Interviewer: How does a nanobody grip a surface where prolines and greasy side chains lie among charged groups? That is the problem on this peptidase inhibitor family I36 protein from Lentzea, or possibly one domain of it.

The target sequence is MLASRAAALVAGAVMAGSLYAAAPAVAGPVSPAAWSDCPANRFCMWTGVSGTARIIILRVGDADLGVPGPRPEVRSAYNRTAAPWCLYGRTNYMDLIAVVDPGGRENLPPDARVASVRPCP

The starting nanobody is QVQLQESGGGLVQPGGSLRLSCAASGDVSGIILAGWYRQSPGKQRELVATISSRGIPEHVYSVKGRFTISRENAKNAWYLQMNSLKPEDTGVYYCHAVFTSGRKSWGQGTQVTVSS

Computed backbone of the complex, before any changes:
């Protein structure tokens, strides 16, 4: 019974790599199409325009949105934090493409590719 | 209550240089991010460069190495030095500021035309 907790595996669950990969990527697979799905004090992005499709919710920056993968095709963002957030076309905060001001709701150009994001330095 | 005023735009030949200035007046306390955007004919306004209150500059890829943003906090002013100008740099350039309150402001824009 409690040996099933050997879910330690769970723990031993190194393995867990796939779990990591799945969790962030599916963090919002059933999120409703609405800007209001972004919690207070968070930076949110969506794979659809105007807050539609899959949501991605961040508290801190992410140097590579393709990890654990696959990289989302970000089409909109909502910044509910007090700081401006910078969006970059390459990993590790390279090639600035956009800034989302505090309170800002933005649709990204259709050819934008967002690989990393952070509160602007 | 805050006013941003651009200056320094004009007509230049390809390969030329211009220096844009943005002066902020009024209730200017707490600018945490300053920047420049541009709008080319028939296109949406796009980011060009930003500079934080700590003086950390960032530039979009298409202007890296040619444009340099800088900031004088004591004057509440920031600048865009534009070198090696190309016809595709033509557009209206707007300065932009974000404040600690979350408030943001835009200038009225200055025309830059790069043409032979």
């Amino acid at each position: 019974m409690l040996a099933s907790r050997a879910a330690a595996l769970v723990a031993g669950a190194v393995m867990a790599g796939s779990l990591y990969a799945a969790a962030p990527a599916v963090a919002g697979p059933v999120s409703p199409a609405a800007w209001s799905d972004c919690p207070a004090n968070r930076f949110c992005m969506w794979t659809g325009v105007s807050g539609t499709a899959r949501i991605i919710i961040l508290r801190v920056g992410d140097a590579d949105l393709g990890v654990p993968g696959p990289r989302p095709e970000v089409r909109s963002a909502y910044n509910r934090t007090a700081a401006p957030w910078c969006l970059y076309g390459r990993t590790n905060y390279m090639d600035l493409i956009a800034v989302v001001d505090p309170g800002g709701r933005e649709n990204l150009p259709p050819d934008a590719r967002v690989a990393s994001v952070r509160p602007c330095p | 209550q805050v006013q941003l005023q651009e200056s320094g735009g004009g007509l230049v030949q390809p390969g030329g240089s211009l220096r844009l200035s943005c002066a902020a007046s009024g209730d200017v306390s707490g600018i945490i991010l300053a920047g420049w955007y541009r709008q080319s004919p028939g296109k949406q306004r796009e980011l060009v460069a930003t500079i934080s209150s700590r003086g950390i500059p960032e530039h979009v890829y298409s202007v890296k190495g040619r444009f340099t943003i800088s900031r004088e906090n004591a004057k509440n002013a920031w600048y865009l030095q534009m070198n090696s100008l190309k016809p595709e740099d033509t557009g209206v350039y707007y300065c932009h500021a974000v404040f600690t309150s979350g408030r943001k402001s835009w200038g009225q824009g200055t025309q830059v035309t790069v043409s032979s």

Designer: It has to cover the nonpolar patches while giving nearby charges a partner or access to water. Every structure and outcome here is predicted by computation, and none is measured. Numbering runs sequentially along each chain, with no antibody scheme.

At the start, the binder's CDR1 residues Ile32 and Leu33 rest on target Pro84, and framework Leu47 covers target Leu96, Ala98 and Val99. CDR2 meets target Tyr88, Arg118 and the terminal Pro121, while CDR3 faces target Asp101 and Pro102. Each substitution is in the binder and is judged against the parent, the best design so far.

Interviewer: Does the Val98Phe variant lose affinity for the target?

Designer: Yes, the predicted loss is large. Val98 in CDR3 sits against target Asp101 and Pro102, and with phenylalanine no reliable binding arrangement emerges. Both side chains are nonpolar, so the ring's size or shape is the likely difficulty.

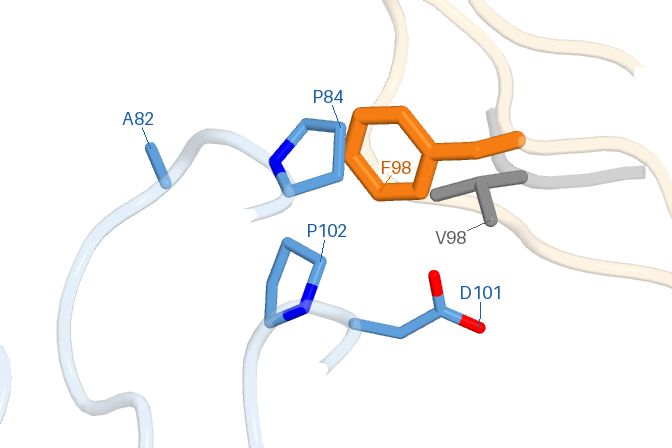
Val98Phe near target Pro84, Asp101 and Pro102, with the old side chain gray, the new one orange and target residues blue. In every panel, a dashed line is a polar contact in that particular model; a bond that most other predictions lack is treated as absent in the text.

Interviewer: How does Pro57Ala look for binding?

Designer: Promising: predicted binding improves, and this becomes the parent. Neither residue at this CDR2 position keeps in contact with the target. Elsewhere, binder Val98 trades target Asp101 for Pro84, a more natural neighbor for a hydrocarbon, and binder Glu58 stops leaning on target Pro121. Removing proline's backbone constraint may let the binder settle differently.

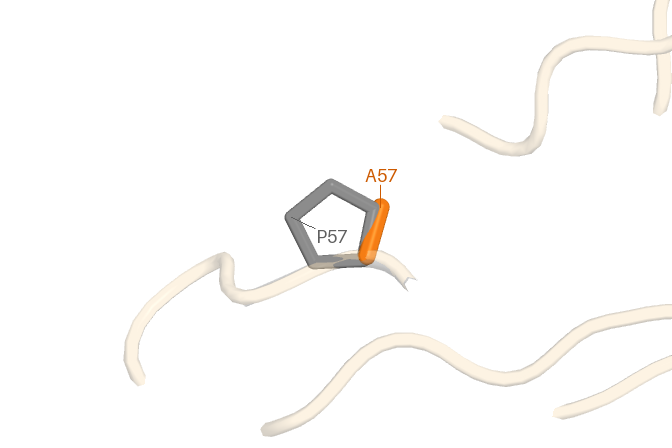
Pro57Ala, with no target residue close enough to draw.

Interviewer: Could Val98Phe boost binding in this new parent?

Designer: No, it likely reduces binding sharply. Valine now nestles against target Pro84 and Pro102, and replacing it again leaves the complex without a dependable model.

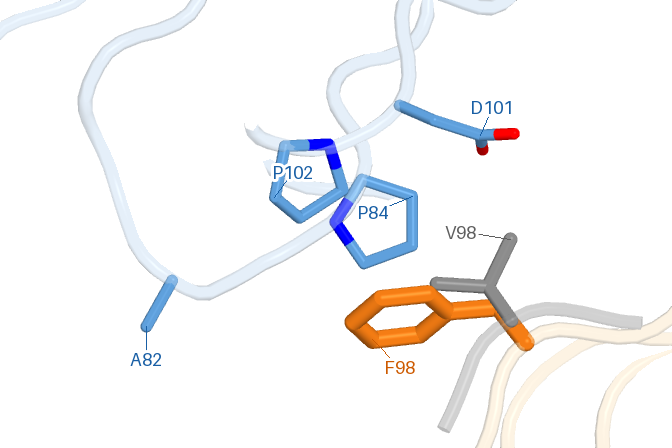
Val98Phe beside target Ala82, Pro84, Asp101 and Pro102.

Interviewer: Say what Val28Ile+Val98Phe does to the interaction.

Designer: It loosens the predicted interaction greatly, with no convincing placement on the target. Val28 in CDR1 has no lasting target contact to begin with. Phe98 does comparable damage alone, so we learn only that Ile28 does not rescue it.

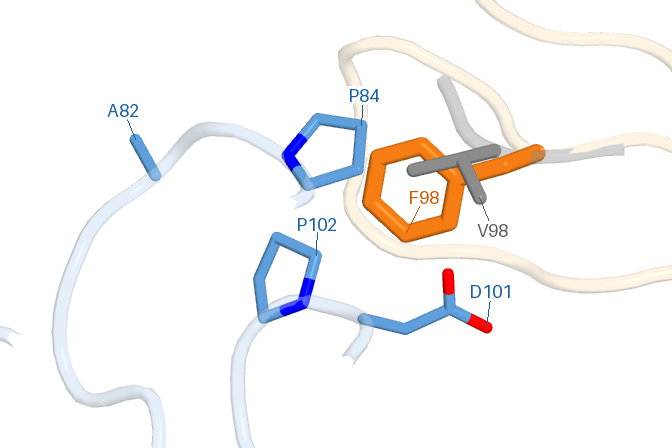
The Val98Phe part of the pair, with target Pro84, Asp101 and Pro102.

Interviewer: Does Ser52Leu+Glu58Arg improve complementarity?

Designer: No, modelled binding is far worse, and the docking becomes uncertain. In the parent's CDR2, Ser52 hydrogen-bonds to the backbone of target Pro121. Glu58 lies against target Tyr88, hydrogen-bonds to it and forms a salt bridge with target Arg118. Leucine has no hydroxyl to offer, and arginine would bring like charges together. Either could be responsible.

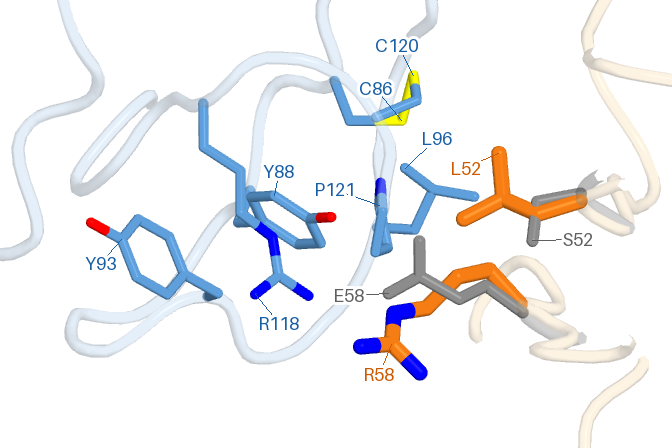
Ser52Leu+Glu58Arg laid onto the parent's pose, near target Tyr88, Arg118 and Pro121.

Interviewer: Does Gly30Ser cost any affinity?

Designer: No, predicted affinity is about the same, and the parent stays. Neither glycine nor serine at this CDR1 position engages the target. A salt bridge appears between binder Lys104 and target Asp101, without evident benefit.

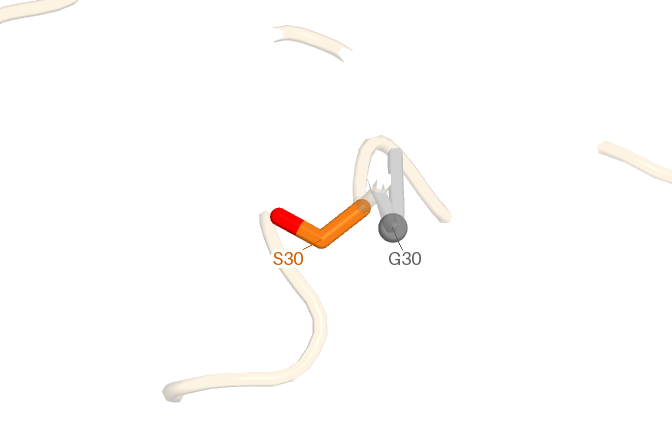
Gly30Ser, with no target residue within drawing range.

Interviewer: What is the outlook for Thr50Ala+Phe99Trp?

Designer: Poor; predicted binding deteriorates. Thr50 in CDR2 grazes target Leu96 and Val99, and the shorter alanine loses that touch. Binder position 99, in CDR3, holds no steady contact with either ring. Binder Glu58 regains target Pro121, but Val98 slips off target Pro84. That slip may matter, though I cannot assign it to either substitution.

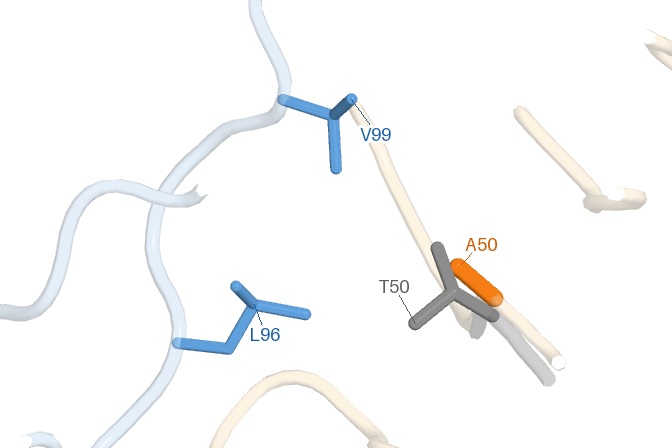
The Thr50Ala part of the pair, with target Leu96 and Val99.

Interviewer: Could Thr100Ser+Lys104Thr strengthen binding?

Designer: Yes, it likely does, and both CDR3 substitutions go into the parent. Ser100 brushes target Ala82, where threonine had no steady contact. Thr104 lies against target Asp101 as lysine did, but gives up lysine's hydrogen bond to the backbone of target Pro102. Meanwhile binder Leu33 picks up target Val99, and Glu58 returns to target Pro121. Smaller side chains may let the surfaces fit more closely, though this pair alone cannot show which one helps.

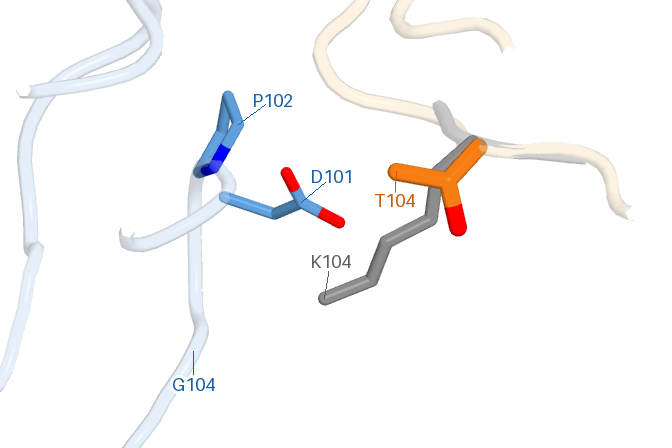
The Lys104Thr part of the pair, with target Asp101 and Pro102.

Interviewer: Tell me what Ser52Ala does to the interaction.

Designer: It loosens it, according to the prediction. Alanine only skims target Pro121, where serine made a hydrogen bond to the backbone. Since only the hydroxyl is removed, this is good evidence that it contributes, presumably by donating to a backbone oxygen at the target's chain end.

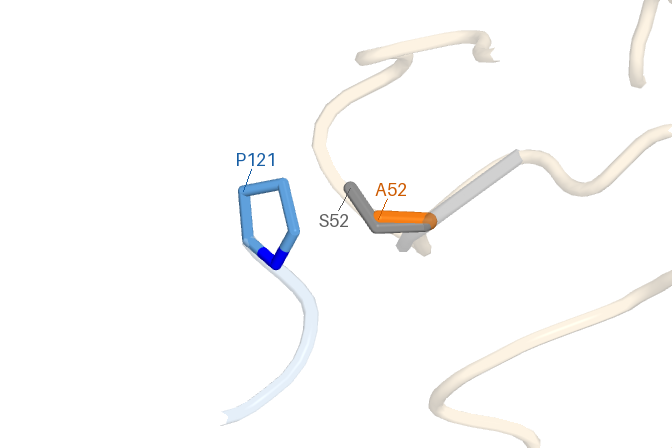
Ser52Ala next to target Pro121.

Interviewer: Does Val98Phe+Ser100Arg make a better fit?

Designer: No, computed binding worsens greatly. Phe98 does reach target Pro84 and Pro102, as valine did, but Arg100 loses serine's light touch on target Ala82. In CDR1, Ile32 leaves target Pro84 and Leu33 leaves target Val99. The larger residues may be holding their neighbors away from the surface.

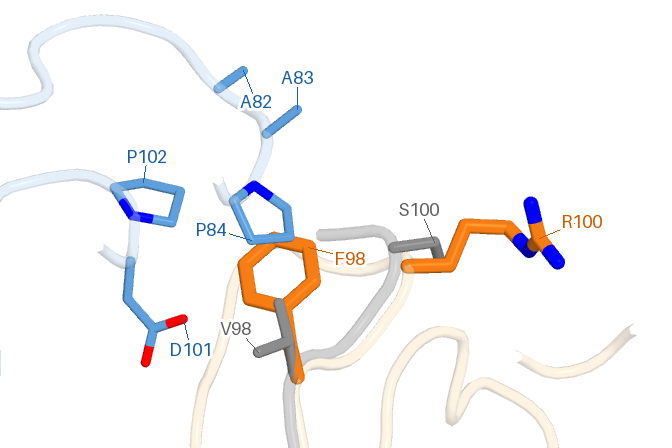
Val98Phe+Ser100Arg with the parent laid onto the new pose, near target Ala82, Pro84 and Pro102.

Interviewer: Does the His59Ile+Ser100Thr variant lose affinity?

Designer: Yes, predicted affinity falls. Position 59 in CDR2 only grazes target Leu96 with either side chain, and binder position 100 likewise still skims target Ala82. The contacts do not explain the loss, and the pairing prevents me from blaming the return to threonine.

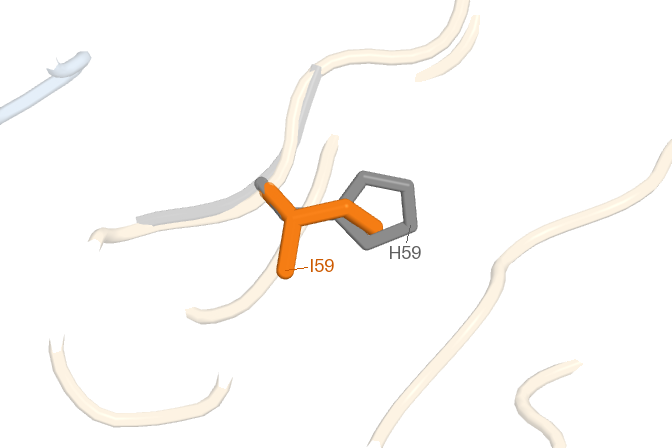
The His59Ile part of the pair, with no target residue near enough to show.

Interviewer: How does Arg54Asp+Val98Phe look?

Designer: Very poor, with a steep drop in expected binding. Arg54 in CDR2 makes only glancing contact with target Pro121, and aspartate loses even that. Phe98 keeps valine's proline partners, yet binder Ile32 again comes off target Pro84, and Ser52 loses its hydrogen bond to target Pro121. Phenylalanine is a suspect, but aspartate's share is unknown.

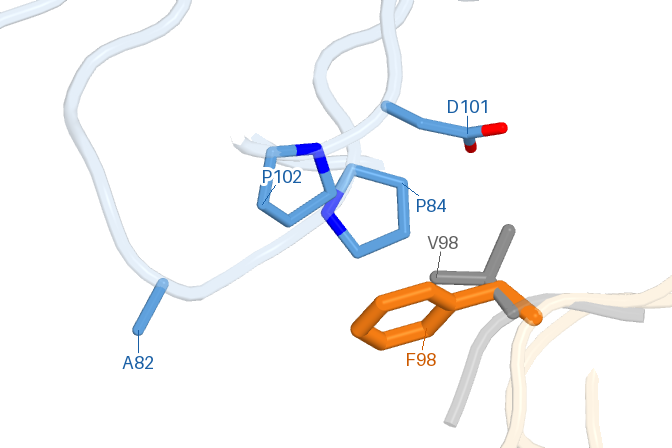
The Val98Phe part of this design, facing target Ala82, Pro84 and Pro102.

Interviewer: Could Arg54Asn+Val98Ala boost binding?

Designer: No, it likely weakens binding a great deal. Asn54 has no steady hold on target Pro121, and Ala98 keeps target Pro84 but loses Pro102. Alanine may be too short to span the prolines, although the change at binder position 54 could contribute too.

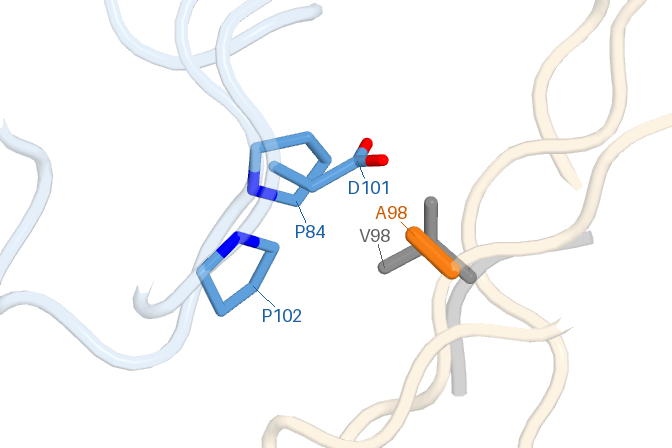
The Val98Ala part of the pair, with target Pro84, Asp101 and Pro102.

Interviewer: Say what Thr104Lys does to the interaction.

Designer: It loosens the modelled interaction. This reversal isolates binder position 104 and supports threonine as a contributor to the earlier gain. Both residues lie against target Asp101, and with lysine, binder His96 does too, so the contacts offer no clear cause. Lysine forms no salt bridge here, and an opposite charge nearby may not repay the cost of confining a long, flexible side chain.

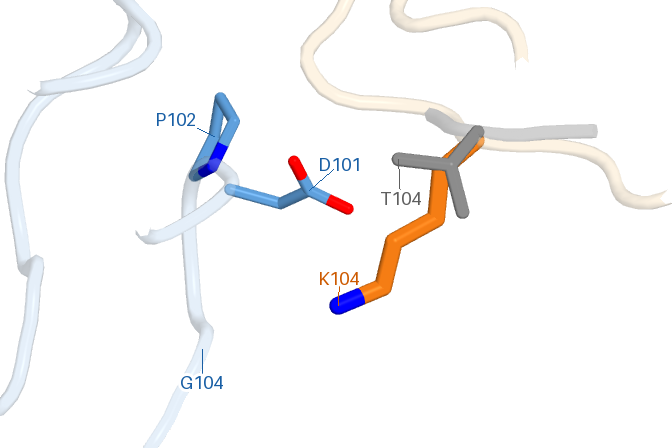
Thr104Lys beside target Asp101 and Pro102.

Interviewer: Does Val98Phe alone improve complementarity in the current parent?

Designer: No, predicted binding worsens, though less drastically than in earlier parents. The ring meets target Pro84 and Pro102 just as valine does, so the contacts leave the loss unexplained. I infer that valine's compact shape suits this spot better.

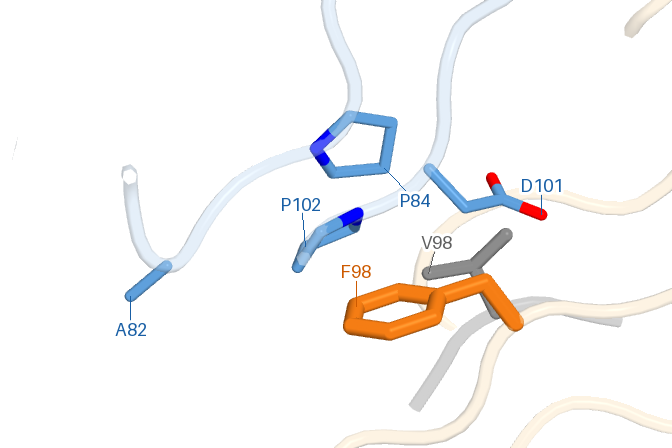
Val98Phe in the current parent, with target Pro84, Asp101 and Pro102.

Interviewer: Is affinity lost with Ile32Gly+Arg54Glu?

Designer: No, predicted affinity is roughly preserved, and the parent stays. Gly32 gives up isoleucine's contact with target Pro84, and Glu54 loses arginine's faint one with target Pro121. Binder Ser52's hydrogen bond to that proline goes as well, along with Glu58's packing against it. The contacts do not explain this tolerance. Binder positions 32 and 54 may be forgiving, or the substitutions may offset each other, and the serine's bond seems dispensable in at least this setting.

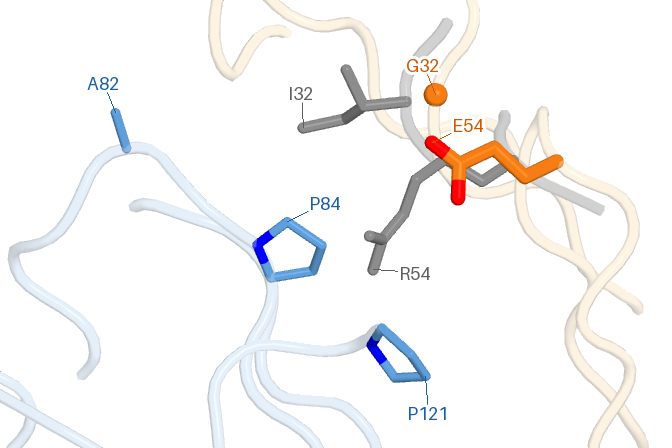
Ile32Gly+Arg54Glu with target Ala82, Pro84 and Pro121.

Interviewer: Which design is best overall?

Designer: The one carrying Pro57Ala+Thr100Ser+Lys104Thr. It is predicted to bind far better than the starting nanobody, and its interface is modelled with confidence.

Its sequence is QVQLQESGGGLVQPGGSLRLSCAASGDVSGIILAGWYRQSPGKQRELVATISSRGIAEHVYSVKGRFTISRENAKNAWYLQMNSLKPEDTGVYYCHAVFSSGRTSWGQGTQVTVSS

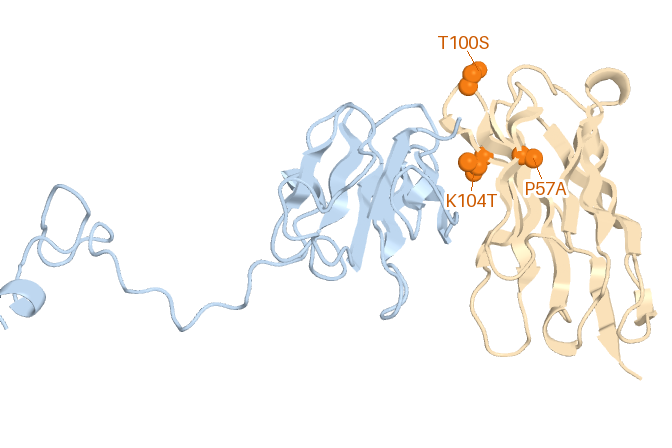
The whole final complex, with the target pale blue, the binder pale orange and side chains that differ from the start as orange spheres.

Interviewer: So what does this target want from a binder?

Designer: The predictions favor a compact, branched nonpolar residue at binder position 98, where valine spans target Pro84 and Pro102. They favor serine's hydroxyl at 52 for the backbone of target Pro121, threonine over lysine at 104 beside target Asp101, and alanine over proline at 57, away from direct contact. Ser100 belongs to the best design but is never tested alone.

The modelled interface also rests on binder Glu58, an acid matched to target Tyr88 and Arg118, and on His96, which hydrogen-bonds to target Asp101. Binder Leu33, Leu47 and Ile56 supply nonpolar cover: Leu33 for target Pro84, Val99 and Cys120, Leu47 for target Leu96, Ala98 and Val99, and Ile56 for target Pro121. Their individual worth is untested.

The predictions argue most consistently against phenylalanine at binder position 98. They also disfavor removing the hydroxyl at 52 and, on evidence from paired substitutions only, shrinking 98 to alanine or putting a positive charge at 58.